Substitutions in a minibinder against a Patescibacteria four helix bundle protein

Target, a four helix bundle protein from the Patescibacteria group: MAIRRYRDLLVWQKAHKAALKVFALFKKARKTSATYEIWKQTIRAAFSIPANIAEGYHSHRGKTFVSKLEIARGETGEIDYWVLVLFEIGEIDKETYQTLAQDYTEILVMLNSLIQKSV

Starting minibinder, 63 residues: DDDLFRAVRKVARSGNPEEIRKLQREVVRRLVSTKNKKKKKEFIAILIQLAVMLRRILRRRNQ

Predicted complex (target, then binder):
Amino acid sequence: MAIRRYRDLLVWQKAHKAALKVFALFKKARKTSATYEIWKQTIRAAFSIPANIAEGYHSHRGKTFVSKLEIARGETGEIDYWVLVLFEIGEIDKETYQTLAQDYTEILVMLNSLIQKSV
Amino acid sequence: DDDLFRAVRKVARSGNPEEIRKLQREVVRRLVSTKNKKKKKEFIAILIQLAVMLRRILRRRNQ
């Protein structure tokens, strides 16, 4: 297995791009000490998704790969929550929220499909 | 603040994801409506605690 082949996975590419989008928003945000804590949780969840996909890909297919994809799926649910929080507290605007929410919905669909193919 | 403490303990005991999500929404509502910096920090800490709790519960269900 080539060390970089996880990058050929469309779900990884989409999750990676979405995580970088979140990080760019964090860098531009006017953070208070309080909202900074929400941003840290958001960034953690966003980067967890592609990391778990990559980790699972470099294991044997089957139970270990599915287990890491399921973790990534759980993190997709968590990032969906934090993105909603960022919008509701005024850290990101409606258009940005809608874009991110759609991105993570698509990632969730791709993860569900990949989990089904790997069971 | 005493009611939130009791609510957090209640959802911790039940382990019900939907109850946790419902409490998260209530705490967000309080966070948005308060101007008190100390209360904001308290609410954010609770939101993080609930998110960690939910994450652990969902990972157990997927094992």
């Amino acid at each position: 297995m080539a060390i970089r082949r996880y990058r050929d996975l469309l779900v990884w590419q989409k999750a990676h791009k979405a995580a970088l989008k979140v990080f760019a928003l964090f860098k531009k945000a006017r953070k208070t000490s309080a909202t900074y804590e929400i941003w840290k949780q958001t960034i953690r969840a966003a980067f967890s998704i592609p990391a778990n996909i990559a980790e699972g890909y470099h294991s044997h297919r089957g139970k270990t790969f599915v287990s890491k994809l399921e973790i990534a799926r759980g993190e997709t649910g968590e990032i969906d929550y934090w993105v909603l929080v960022l919008f509701e507290i005024g850290e990101i605007d409606k258009e940005t929220y809608q874009t991110l929410a759609q991105d993570y919905t698509e990632i969730l669909v791709m993860l569900n499909s990949l989990i089904q193919k790997s069971v | 603040d005493d009611d939130l403490f009791r609510a957090v303990r209640k959802v911790a005991r039940s382990g019900n994801p939907e109850e946790i999500r419902k409490l998260q929404r209530e705490v967000v509502r309080r966070l948005v409506s308060t101007k008190n910096k100390k209360k904001k920090k308290e609410f954010i800490a609770i939101l993080i605690q609930l998110a960690v709790m939910l994450r652990r519960i969902l990972r157990r269900r997927n094992q």

The site was a helical surface where the target's hydrophobic Ala34, Ile38, Tyr81, Trp82 and Ile89 lay alongside its charged Arg44, Glu70, Glu75, Glu78 and Glu88. The starting binder met it with helix 2 (Gln24, Val28, Leu31, Val32) and helix 3 (Ile44, Leu47, Ile48, Ala51, Arg55, Arg59, Asn62). All structures and outcomes were computed, with each verdict resting on the score of a predicted interface and none on an experiment. Each variant was made from, and compared with, the best design so far, called the incumbent.

1. Q24I with I48S gave a poorer predicted binder than the starting design, which stayed the incumbent. Binder Gln24 had rested against target Tyr81, and binder Ile48 against target Gln41. The variant could not be placed reliably on the target. Losing the amide at 24 or the hydrophobic bulk at 48 could have been responsible.

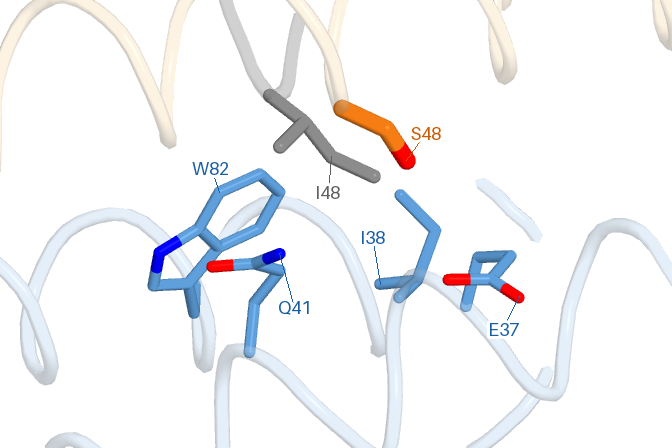
I48S beside target Glu37, Ile38, Gln41 and Trp82, with the old side chain gray, the new one orange and target residues blue. Each close-up shows one of several predicted models, with close polar atoms joined by dashes; only those that persist from model to model count as bonds in the text.

2. L47M left predicted binding essentially unchanged and was not kept. Binder Leu47, in helix 3, touched target Trp82, and methionine reached target Val85 as well. This hydrophobic patch seemed to accept either flexible aliphatic side chain, although the longer reach brought no advantage.

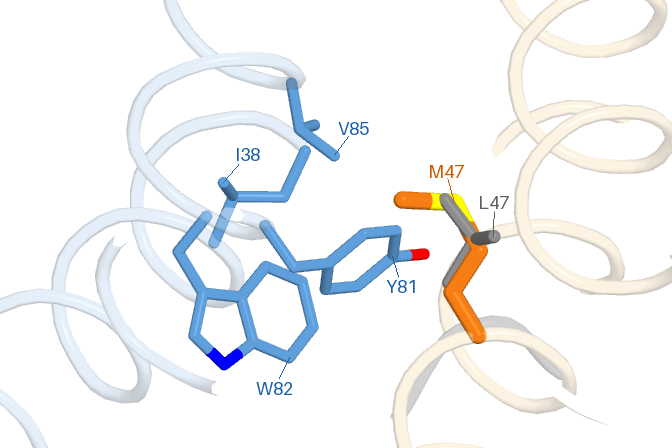
L47M among target Ile38, Tyr81, Trp82 and Val85.

3. A45S with A51V was far superior by the score and became the incumbent. Binder position 45 had no stable target contact before or after. Binder Ala51 had touched only target Trp82, whereas valine met Glu78, Tyr81 and Trp82, and binder Leu47 gained target Tyr81 and Val85. Valine's branched side chain plausibly filled space beside the aromatic rings, though this variant did not separate the two substitutions.

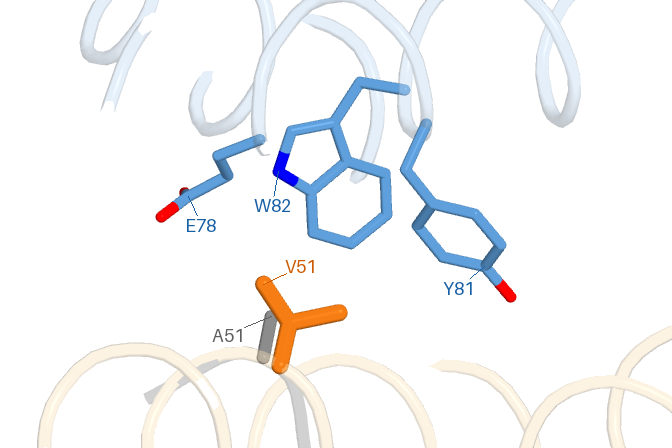
A51V with target Glu78, Tyr81 and Trp82.

4. K40Q with N62H reduced predicted binding, and both were dropped. Neither lysine nor glutamine at binder position 40 engaged the target consistently. Binder Asn62 had only grazed target Glu70, and histidine brushed Glu70 and Arg73 just as lightly. These marginal contacts did not explain the decline.

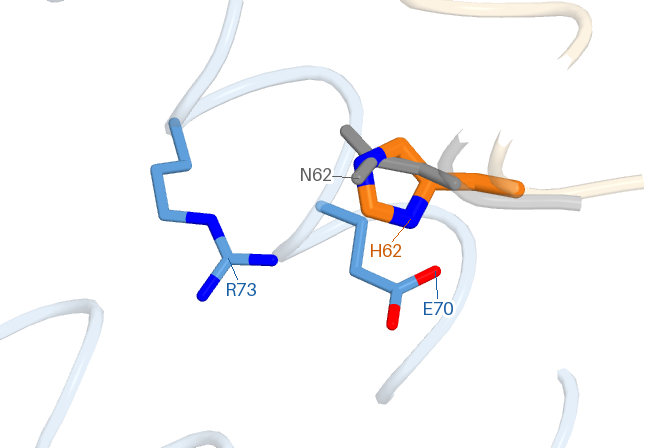
N62H near target Glu70 and Arg73.

5. L58R was strongly disfavored by the calculation. Binder Leu58 had made no lasting target contact. Arginine lay against target Gly74 and formed salt bridges with Glu75 and Glu78, but also approached the target's positive Arg44. Meanwhile, binder Leu47 lost target Tyr81, Trp82 and Val85. The new ion pairs apparently could not offset the repulsion and the lost hydrophobic packing.

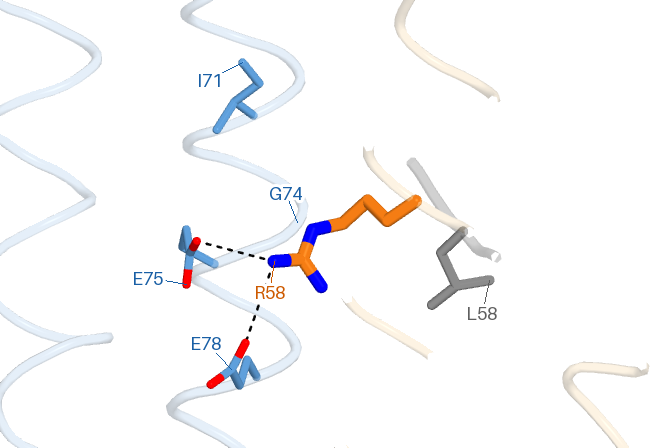
L58R with target Ile71, Gly74, Glu75 and Glu78.

6. L47F with R55H made a much poorer predicted binder. In the incumbent, Leu47 sat against target Tyr81, Trp82 and Val85, while Arg55 paired with target Glu78 near target Arg44. No dependable arrangement emerged for the variant. Phenylalanine may have crowded the patch, or the shorter, mostly neutral histidine may have failed to replace the salt bridge.

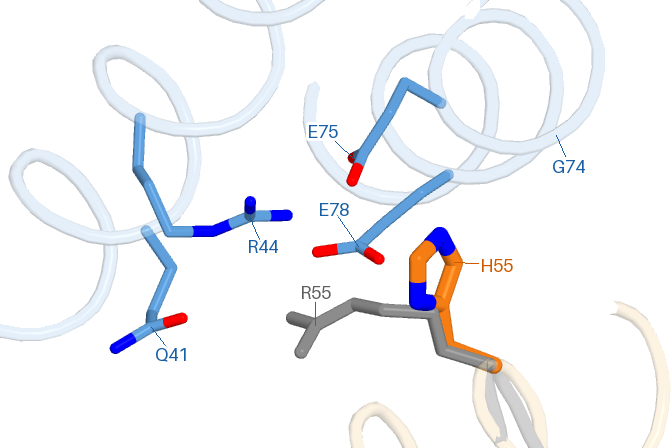
R55H, with the variant overlaid on the earlier design's pose, near target Arg44, Glu75 and Glu78.

7. R55M sharply reduced predicted binding. It removed the binder charge that had paired with target Glu78, and the model no longer settled on a binding mode. As a lone substitution, it showed that binder Arg55 mattered, and suggested that its salt bridge outweighed any repulsion from target Arg44.

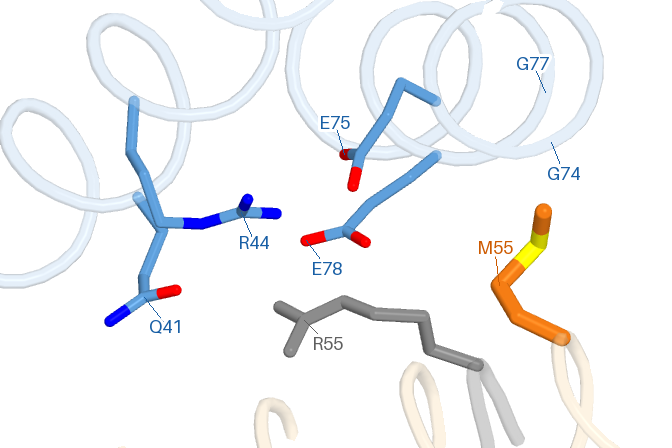
R55M among target Gln41, Arg44, Glu75 and Glu78.

8. N62L produced a far better predicted binder and was carried forward with A45S and A51V. Where binder Asn62 had skimmed target Glu70, leucine packed against both Glu70 and Ile71. A nonpolar side chain at the end of helix 3 probably suited the isoleucine and the aliphatic stem of the glutamate better than a small amide did.

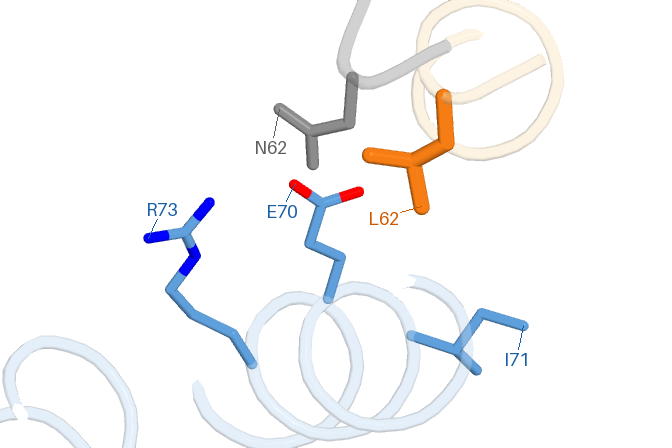
N62L beside target Glu70, Ile71 and Arg73.

9. V28L with V51A was inferior by the score to the new incumbent. At binder position 28, leucine kept target Glu88 and added Leu84 and Val85. Binder Ala51, however, retained only target Trp82, giving up Glu78 and Tyr81. Binder Leu47 lost target Tyr81 and Val85, and binder Arg59 left target Ile71 and neared the like-charged target Arg44. Thinner packing around position 51 seemed the likelier cause.

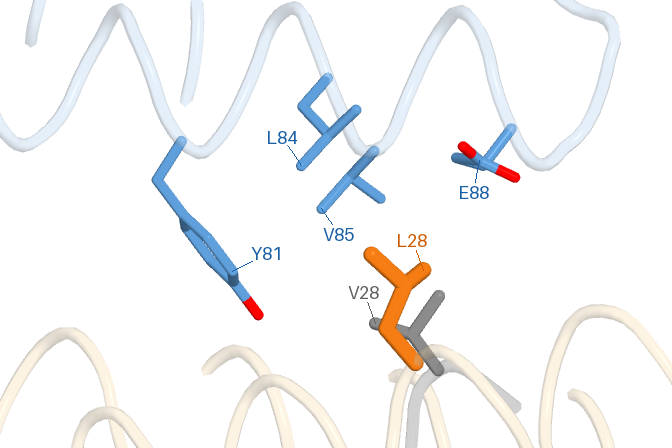
V28L with target Tyr81, Leu84, Val85 and Glu88.

10. V28L with I46L scored about level with the incumbent, which was retained. Binder Leu28 added target Val85 to the existing Glu88 contact, while binder position 46 held no steady contact with either side chain. Leucine at 28 thus appeared tolerable, which pointed further toward V51A as the liability in variant 9.

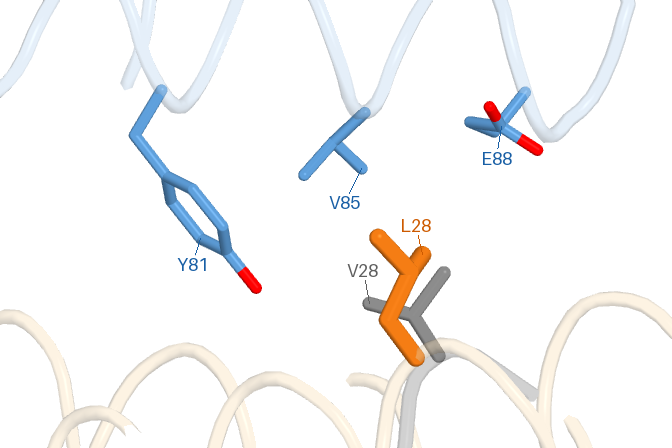
V28L with target Tyr81, Val85 and Glu88.

11. L62I made no appreciable difference to predicted binding and was not adopted. The binder's isoleucine preserved the contacts with target Glu70 and Ile71 and also reached Ser67. Either branched hydrophobic residue seemed adequate for this end of the site.

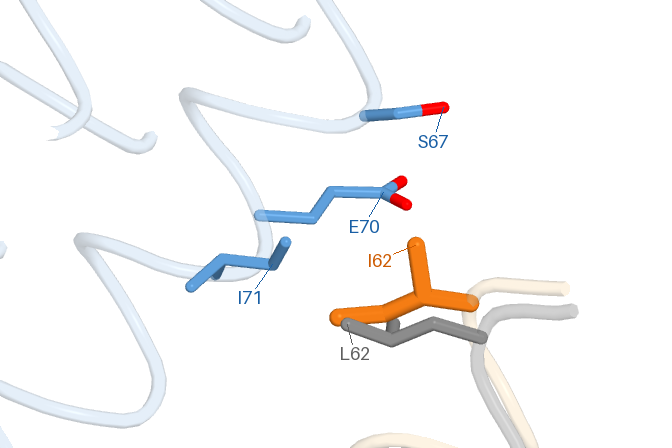
L62I beside target Ser67, Glu70 and Ile71.

12. Q24N was far inferior by the score. Binder Asn24 still touched target Tyr81, as glutamine had, but binder Leu47 lost target Trp82 and Val85, and binder Ile48 also lost Trp82. Shortening this helix 2 side chain by one methylene may have altered how helix 3 sat on the hydrophobic patch.

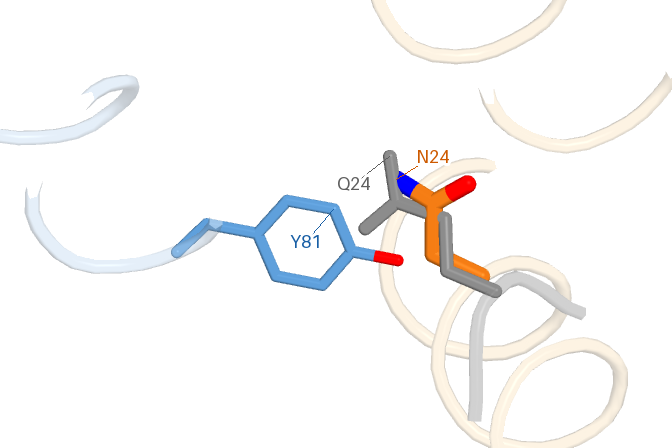
Q24N against target Tyr81.

13. I44K with R55F greatly reduced predicted binding. Binder Ile44 had covered target Ala34 and Ile38, and binder Arg55 had leaned on target Arg44 while pairing with Glu78. The variant's placement was uncertain. It put a charge at a nonpolar contact and removed one from a salt bridge, and either change might have sufficed.

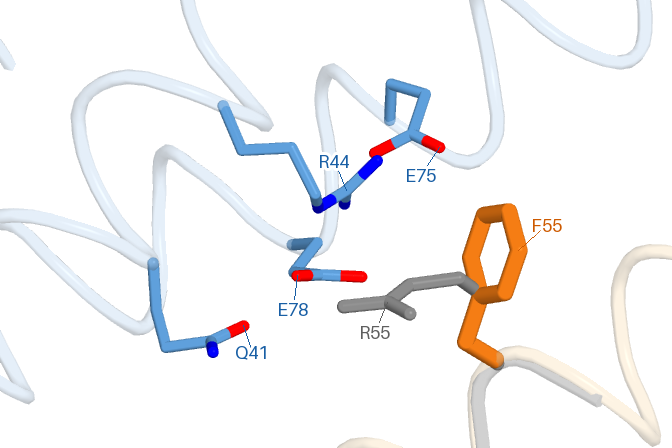
R55F, with the variant superimposed on the earlier design's pose, near target Gln41, Arg44, Glu75 and Glu78.

14. V32H was heavily disfavored by the calculation. Binder Val32, in helix 2, had rested on target Glu88, and with histidine the complex could not be modelled with confidence. The larger, more polar ring perhaps fitted badly where a compact aliphatic group had been.

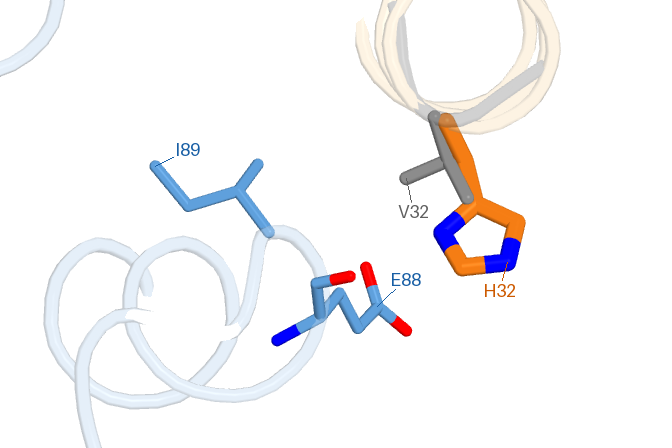
V32H, with the variant overlaid on the earlier design's pose, beside target Glu88 and Ile89.

15. V32K yielded a much poorer predicted binder. Lysine might have been expected to pair with target Glu88, but it lost valine's contact there and found no stable partner. Binder Arg59 also lost target Ile71. Together with variant 14, this suggested that position 32 needed compact nonpolar packing despite its acidic neighbor.

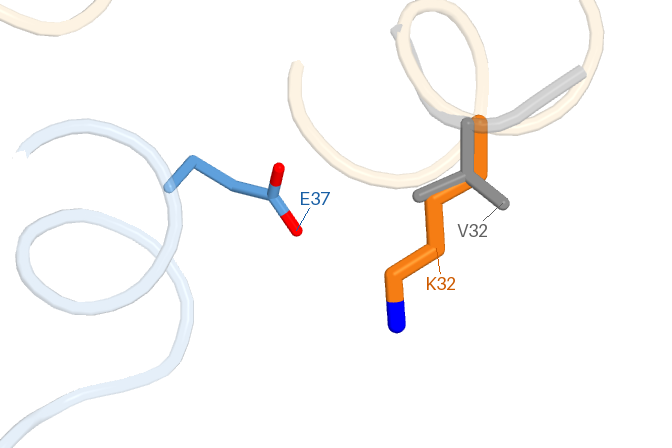
V32K, with the old binder overlaid on the new pose, near target Glu37.

16. L31W with R59A fell far below the incumbent by the score. Binder Leu31 had contacted target Ile89, while binder Arg59 had lain along target Ile71 and formed a salt bridge with Glu75. The prediction offered no trustworthy geometry for the variant, so possible crowding by tryptophan could not be distinguished from loss of the ion pair.

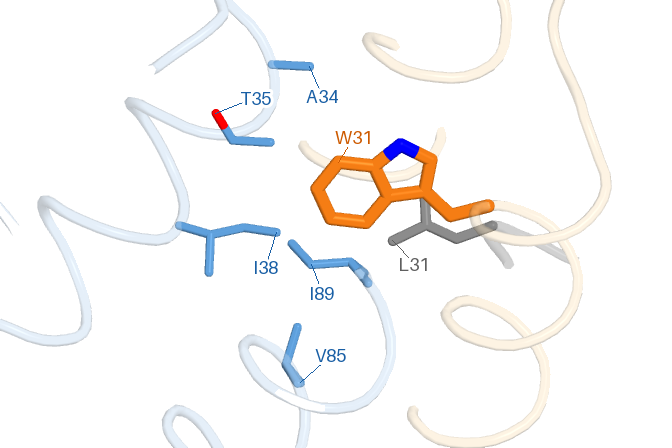
L31W among target Ala34, Thr35, Ile38, Val85 and Ile89.

17. I48H with L62Y lowered predicted binding steeply. Binder Ile48 had fitted against target Glu37, Gln41 and Trp82, and binder Leu62 against target Glu70 and Ile71. The variant had no reliable docked position. Both substitutions replaced aliphatic side chains with more polar rings, and either could have spoiled the fit.

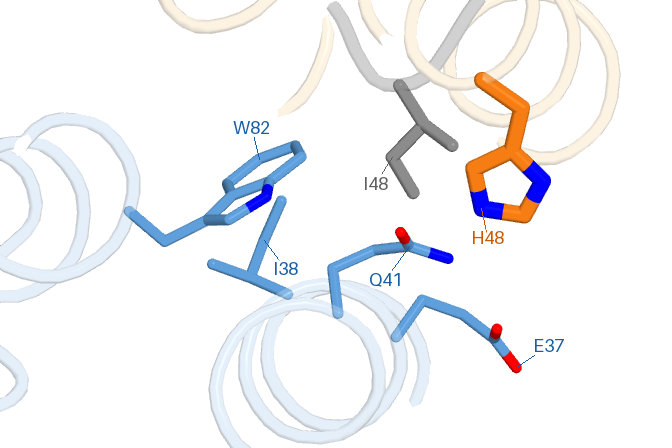
I48H among target Glu37, Ile38, Gln41 and Trp82.

18. A12G with V51A was disfavored by a wide margin in the calculation. Binder position 12, in helix 1, made no persistent target contact in either form. As in variant 9, binder Ala51 kept only target Trp82, binder Leu47 lost target Tyr81 and Val85, and binder Arg59 approached target Arg44. The recurrence implicated V51A, although glycine may have added to the cost by destabilizing helix 1.

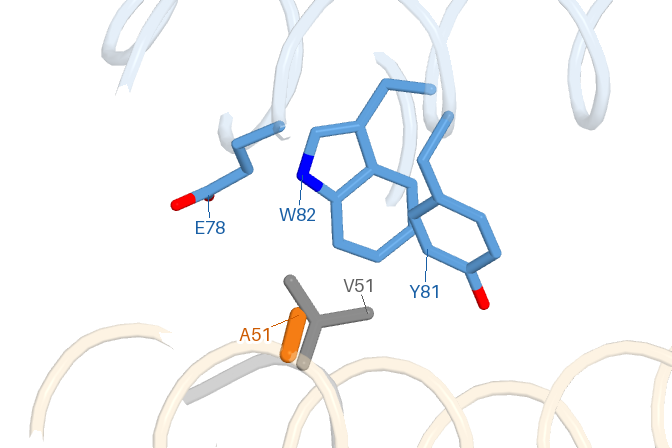
V51A with target Glu78, Tyr81 and Trp82.

The best design overall was variant 8, which carried A45S, A51V and N62L. It was a far better predicted binder than the starting design, and its interface was modelled with confidence.

Final sequence: DDDLFRAVRKVARSGNPEEIRKLQREVVRRLVSTKNKKKKKEFISILIQLVVMLRRILRRRLQ

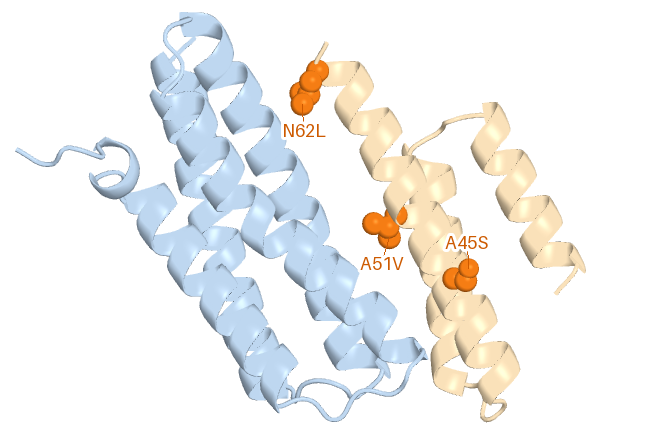
The final complex, with the target pale blue, the binder pale orange and the side chains changed by A45S, A51V and N62L as orange spheres.

Against this target, the predictions favored a stripe of aliphatic side chains along binder helix 3. At its center, Leu47, Ile48 and Val51 together covered target Tyr81, Trp82 and Val85, with methionine tolerated at 47 and valine apparently preferable to alanine at 51. At one end, binder Ile44 met target Ala34 and Ile38. At the other, leucine or isoleucine at binder position 62 suited target Glu70 and Ile71. Binder Arg55 and Arg59 supplied positive partners for target Glu78 and Glu75, with the firmer evidence for Arg55. On binder helix 2, the predictions favored glutamine over asparagine at 24 and a compact valine at 32, and accepted valine or leucine at 28, while Leu31 remained against target Ile89.

The changes to avoid, by the calculation, were removing the binder's charge at 55, adding arginine at 58, shortening Gln24, and placing histidine or lysine at 32. Polar residues at 44 or 48 and aromatic rings at 31, 47 or 62 were also suspect, though they were tested only in paired substitutions. Added contacts alone did not ensure improvement, and every variant in which binder Leu47 lost contacts with the target's hydrophobic patch was a poorer predicted binder.